The target was a lymphocyte antigen 6D-like protein from the carp subfamily Cyprininae. The binding site spanned several strands and adjoining loops, combining nonpolar side chains, threonines and charged residues.

Target sequence: MDLQISLFLLFVLFTAGHSFSCYECVSMTGSCSDQKVKTCPSGFSKCTSLTTVTQVGGINQKIKDCTPDCVNGSMNLGIVGTTSVCCNTDLCNVKDAPGIV

Starting nanobody (VHH): QVQLQESGGGLVQAGGSLRLSCAASEHTSSTFLLGWFRQAPGKEREFVAAIFVSDGSTYYADSVKGRFTISRDNAKRTQYLQMSSLKPEDTAVYYCAALHLYRGSRGPGAEAYWGQGTQVTVSS

This is the structural model for those sequences.
Amino acid sequence: MDLQISLFLLFVLFTAGHSFSCYECVSMTGSCSDQKVKTCPSGFSKCTSLTTVTQVGGINQKIKDCTPDCVNGSMNLGIVGTTSVCCNTDLCNVKDAPGIV
Amino acid sequence: QVQLQESGGGLVQAGGSLRLSCAASEHTSSTFLLGWFRQAPGKEREFVAAIFVSDGSTYYADSVKGRFTISRDNAKRTQYLQMSSLKPEDTAVYYCAALHLYRGSRGPGAEAYWGQGTQVTVSS
């Protein structure tokens, strides 16, 4: 094989290794310490963190995932509040969204 | 898309009882909280009662604690609000709610689904 074919194969291998990734977590206990890396499907070009908190019981739920679009930043029903944070670089959702209620 | 339908409202004398029902159009595994809210004319919607899907724990507004009981029947996709010792101050439109944490083609999110409401009127 000549040098041009070898450089083409290296280029193909390099581009095949590029993908967009986010942290993934689904927690009903409020901990994402065991969050995992997820390769995002086509069309999912952003990462998100979502935190849901209730005033009663202190229940804290967290989701991290790939997303195609950002979710609304917050929803507050008095007893229940949710906050989402959105970002667009690899693994950018390492931190949890802040809890509000 | 979940649709919620309340029933059981009506006119009742003070001290009386009513049971509200709320039927969901389909099962969904993304629901984390079922609840009841109420709104009197000219006031903001206020929390009444909630039940958490994960462990069945219940919570009540102070104004209804000891008088109201929330429950559910998962097989019938129905939640209930048993109201006892009703007061004129309980007069409101009562809304059932289902709060969802979802993941899917739109990414993760939180969303509230509401019924159309049922009128409860407590006469003195």

All structures and binding outcomes were computed from modeled complexes, not measured. Residues are numbered sequentially along each chain, not by an antibody scheme. Edits were made in the binder, and each variant was compared with the current lead, initially the starting nanobody.

## L33F and S54I

In the variant combining L33F (CDR1) and S54I (CDR2), predicted recognition of the target was better. L33 had only grazed target V80, whereas F33 packed against L77, I79 and V80. I54 reached target M28, where serine had made no steady contact. Both edits plausibly buried more nonpolar surface, although their contributions were not separated. This variant became the current lead.

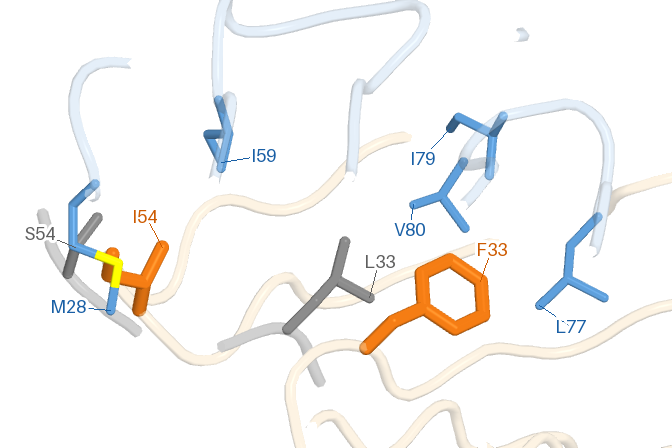
L33F and S54I are shown with target M28, I59, L77, I79 and V80, with old side chains gray, new ones orange and target residues blue. Each close-up shows one of several predicted models, with close polar atoms joined by dashes; the text goes by what most predictions agree on, which may be fewer bonds.

## S105V

S105V in CDR3 appeared unfavorable to predicted binding and was dropped. Serine and valine both merely brushed the target around P68. Elsewhere, binder L99 and G107 gained contacts, but F32 lost target T54 and V80, and L101 lost T52, suggesting a costly shift in pose.

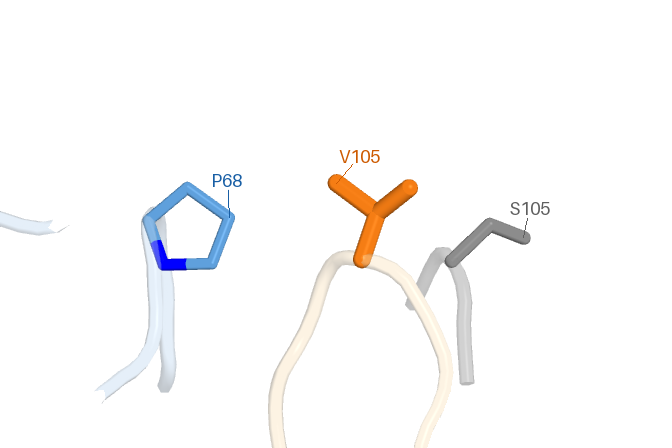
S105V is shown near target P68, with the old binder superimposed on the new pose.

## R103G

As a result of R103G in CDR3, predicted affinity fell sharply, and the edit was rejected. Arginine had formed salt bridges with target E24 and D65 and packed on V26 and I63, despite the like charge of nearby K38. Glycine could supply neither charge nor packing, which probably explains why the variant could not be placed with confidence.

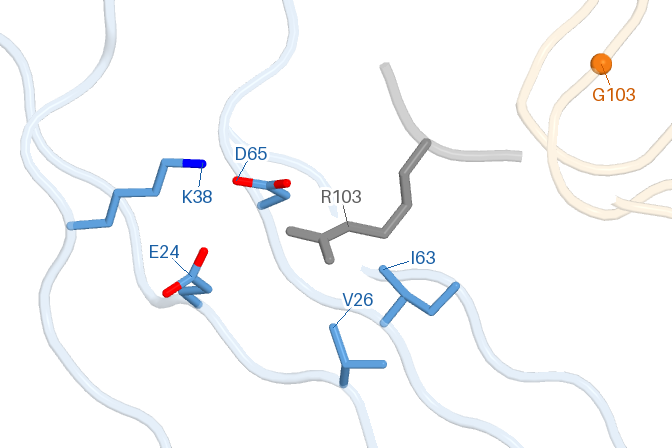
R103G is overlaid on the earlier pose, with target E24, V26, K38, I63 and D65.

## V53P

Introducing V53P in CDR2 raised predicted binding, and the edit joined the current lead. Neither residue touched the target steadily. Binder A112 gained contact with target L77, while F52 lost V80. Proline may have favored a useful loop shape, but the contacts offered no clear explanation.

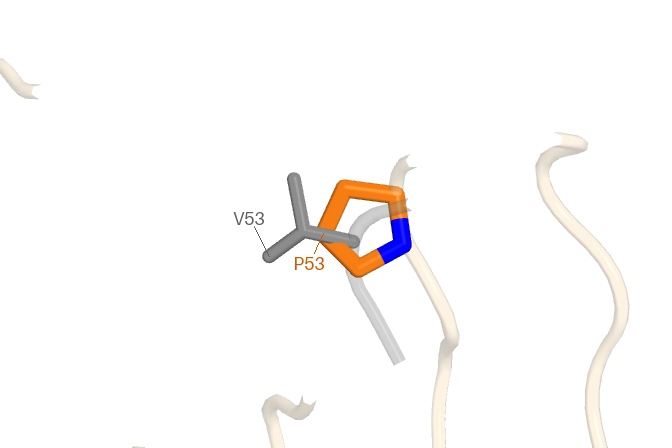
V53P is shown with no target residue close enough to draw.

## R103Y and E111I

With R103Y and E111I in CDR3, modeled recognition was poorer, and neither was kept. Tyrosine still packed on target V26 and I63 and hydrogen-bonded to D65, but the salt bridges were gone. Position 111 only skimmed target M75 either way. Lost charge pairing was a likely cause, though E111I may have contributed.

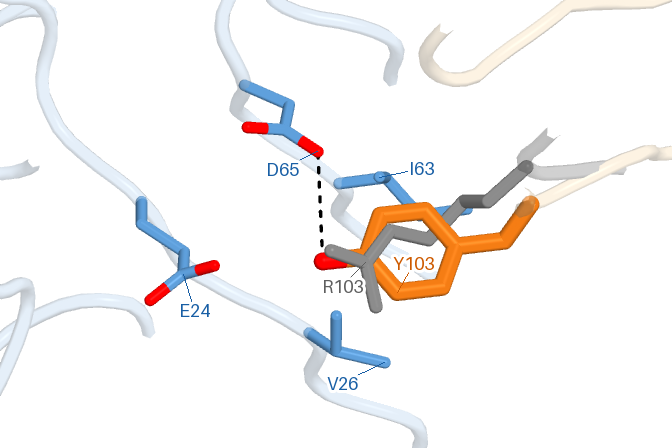
R103Y is shown with target E24, V26, I63 and D65.

## L99M

L99M in CDR3 seemed inconsequential for predicted binding and was not adopted. Leucine had packed on target V80, and the flexible methionine also reached M75, L77, G81 and T82. Wider contact thus brought no evident benefit.

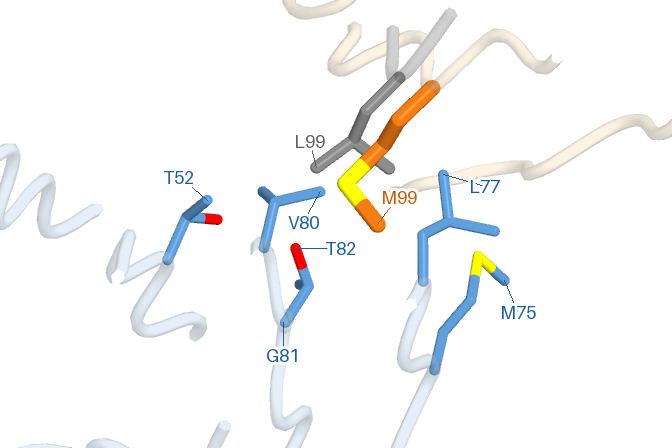
L99M is shown with target T52, M75, L77, V80, G81 and T82.

## F32M

Following F32M in CDR1, computed affinity decreased steeply, so phenylalanine stayed. Its ring had lain against target T52, T54, I59 and V80, whereas methionine held no stable contact. This patch apparently needed a broad, rigid side chain as well as hydrophobicity.

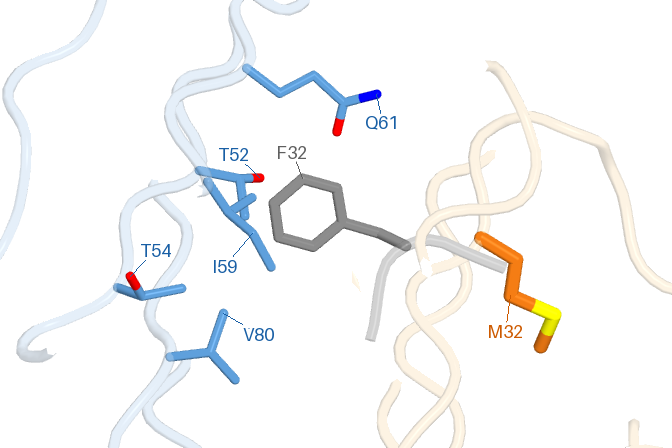
F32M is shown with target T52, T54, I59, Q61 and V80.

## A98P and P108Y

Introducing A98P and P108Y in CDR3 greatly lowered predicted binding, and both were discarded. A98 had lightly touched target L77, and P108 had packed on T48, I63 and D65. The variant yielded no reliable pose. Proline could have distorted the loop's base, or tyrosine could have crowded the interface.

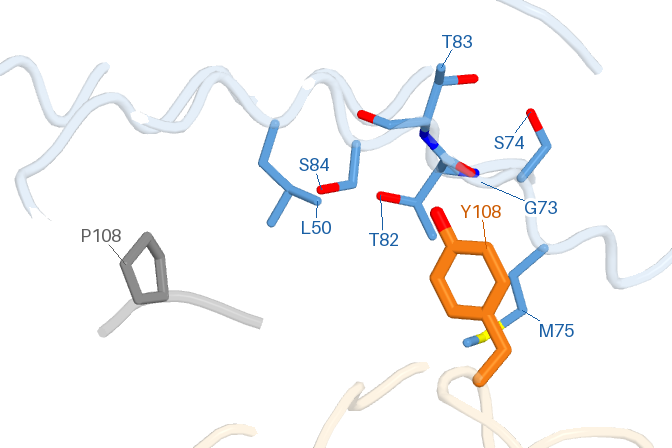
P108Y is overlaid on the earlier pose, with target L50, G73, S74, M75, T82, T83 and S84.

## F52K

In the CDR2 variant F52K, predicted recognition was much poorer, and the current lead stood. Phenylalanine had packed on target T54, V56 and I59, but lysine only grazed T54 and I59. Binder F32 also lost I59, although Y59 gained I79. A charged, flexible chain appeared ill suited to this largely nonpolar patch.

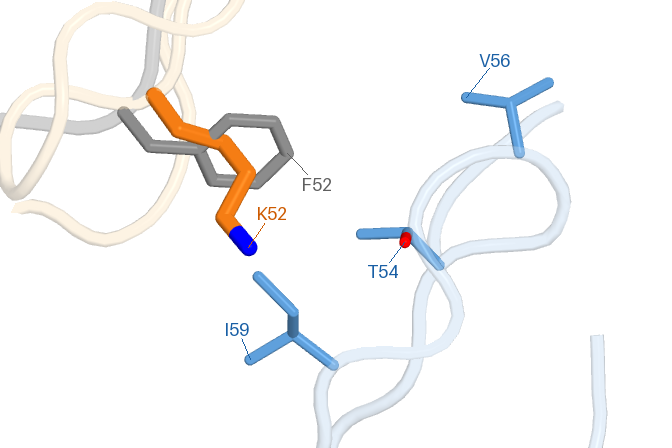
F52K is shown with target T54, V56 and I59.

## G56D

G56D in CDR2 appeared neutral for modeled binding and was not retained. Neither glycine nor aspartate engaged the target steadily, so the added charge probably faced solvent.

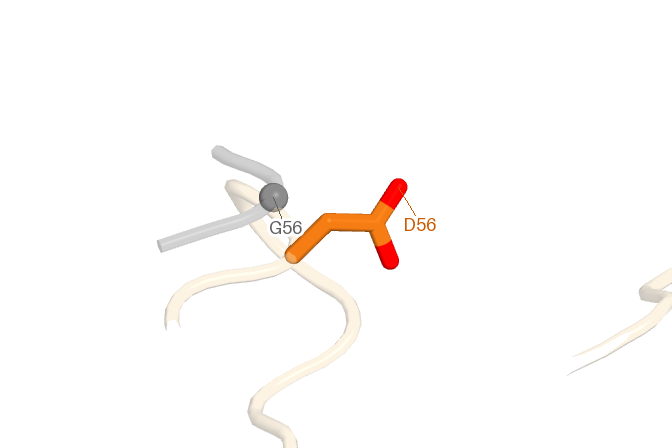
G56D is shown with no target residue within drawing range.

## L99F

With L99F in CDR3, predicted affinity dropped markedly, and leucine was kept. Phenylalanine extended the packing from target V80 to M75, L77 and T82, much as methionine had. The contacts did not explain the difference, but a rigid ring may have fitted poorly where flexible aliphatic chains could adapt.

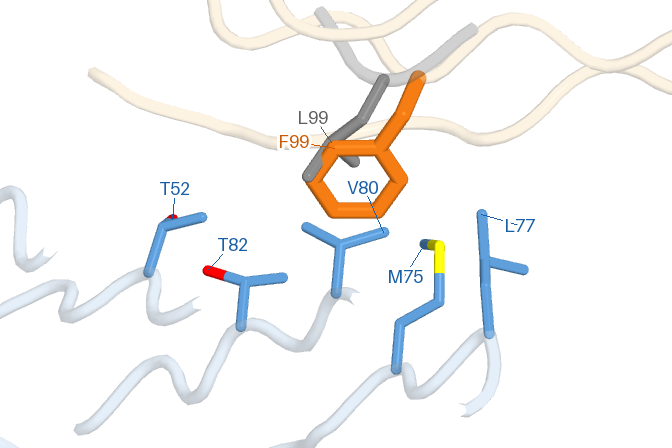
L99F is shown with target T52, M75, L77, V80 and T82.

## G109E and A112P

Introducing G109E and A112P in CDR3 lowered predicted binding, and the pair was set aside. Position 109 remained marginally in touch with target L50, on which binder A110 now packed. P112 kept alanine's contact with target M75 but lost L77. That loss, or reduced backbone freedom from either edit, may have been responsible.

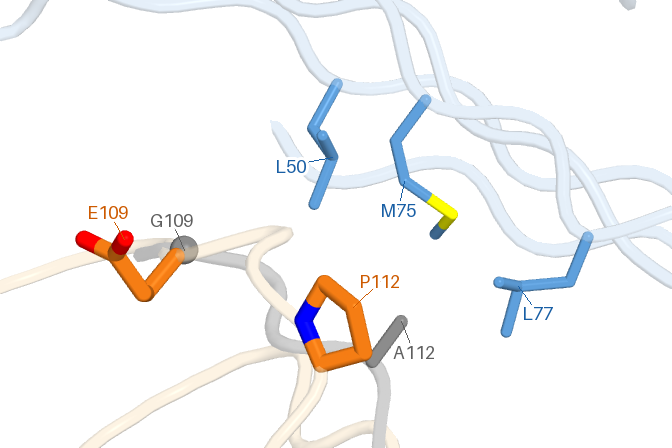
A112P and G109E are shown with target L50, M75 and L77.

## P108A

In the CDR3 variant P108A, computed recognition was better, and it became the current lead. Proline's packing on target T48, I63 and D65 gave way to a backbone hydrogen bond with T67, while binder A110 lost T82. Unlike proline, alanine has a backbone NH to donate, and the new bond may have outweighed the lost packing.

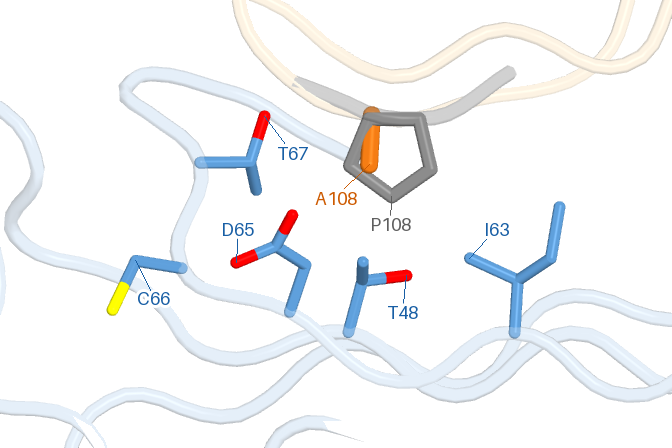
P108A is shown with target T48, I63, D65, C66 and T67.

## G104A and G107I

Together, G104A and G107I in CDR3 seemed highly unfavorable to predicted binding and were rejected. Both glycines had brushed target F44, and their replacements also made only glancing contacts. Despite some new packing elsewhere, binder R103 lost its salt bridge to target E24, and L101 lost T52 and Q61. One or both glycines probably permitted the loop shape that positioned those residues.

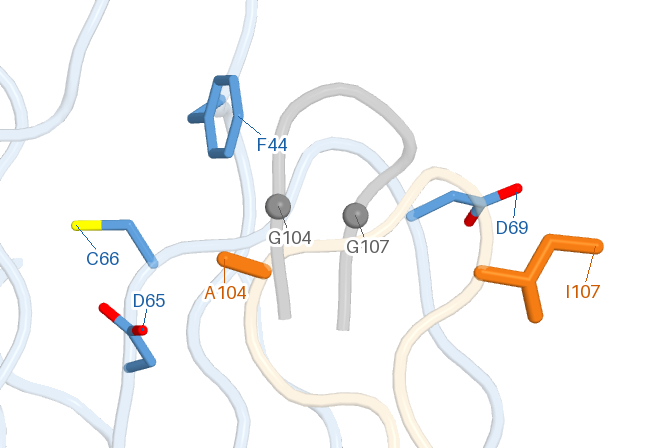
G107I and G104A are shown with target F44, D65, C66 and D69, with the old binder superimposed on the new pose.

## E111W

As a result of E111W in CDR3, predicted affinity decreased, so glutamate remained. Both side chains made only slight contact with target M75, leaving the decline unexplained by contacts.

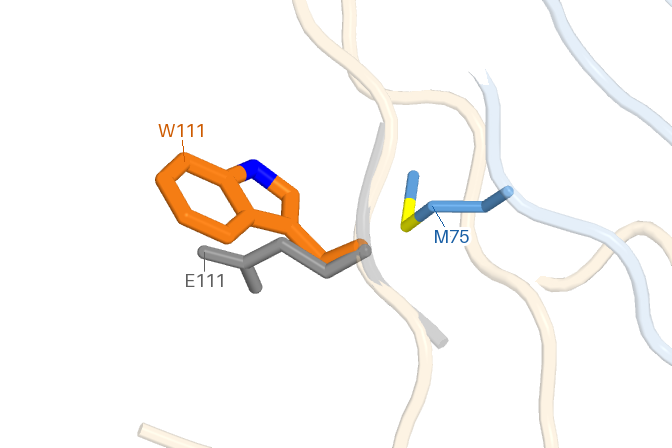
E111W is shown beside target M75.

## I54Q and S105A

Introducing I54Q (CDR2) and S105A (CDR3) left predicted binding essentially intact, and the current lead was unchanged. Glutamine packed on target M28 as isoleucine had, and alanine, like serine, just touched F44. Position 54 therefore may not require a strictly nonpolar residue, although offsetting effects could not be excluded.

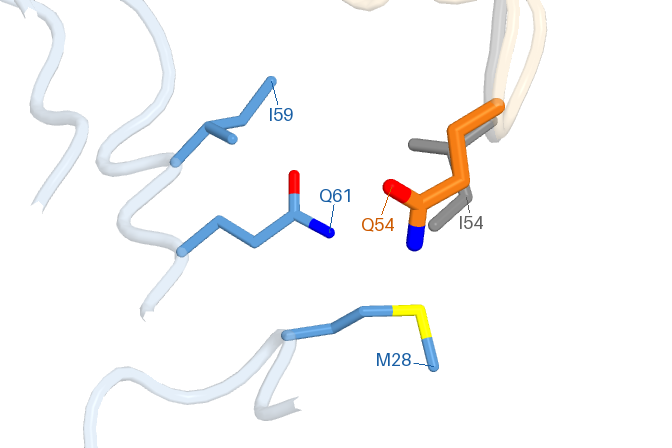
I54Q is shown with target M28, I59 and Q61.

## Final design and target preferences

The best design carried L33F, V53P, S54I and P108A. It had a confidently modeled interface and was predicted to bind far better than the starting nanobody.

Final sequence: QVQLQESGGGLVQAGGSLRLSCAASEHTSSTFFLGWFRQAPGKEREFVAAIFPIDGSTYYADSVKGRFTISRDNAKRTQYLQMSSLKPEDTAVYYCAALHLYRGSRGAGAEAYWGQGTQVTVSS

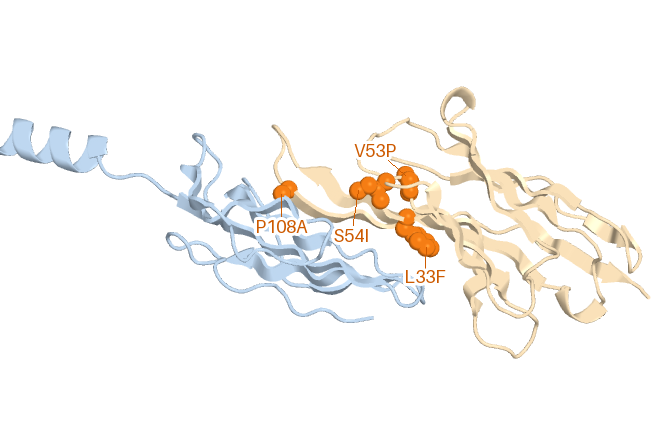
The final complex is shown with the target pale blue, the binder pale orange and side chains differing from the start as orange spheres.

The predictions favored aromatic rings at binder positions 32 and 52, covering the target surface around T54 and I59, and arginine at 103, pairing with target E24 and D65. Phenylalanine at 33, against target L77, I79 and V80, was favored jointly with isoleucine at 54, against M28. Framework F37, F47 and W114 also packed on target L77 or I79 but were never varied. Proline suited binder position 53, leucine or methionine suited 99, and alanine at 108 allowed a backbone hydrogen bond to target T67.

The models argued against removing the rings at 32 or 52 or the charge at 103, and against phenylalanine at 99, valine at 105 or tryptophan at 111. Paired CDR3 edits that replaced glycines or introduced prolines were also disfavored. Overall, they favored well-fitted nonpolar packing, preserved salt bridges and an unencumbered CDR3 backbone over simply adding contacts.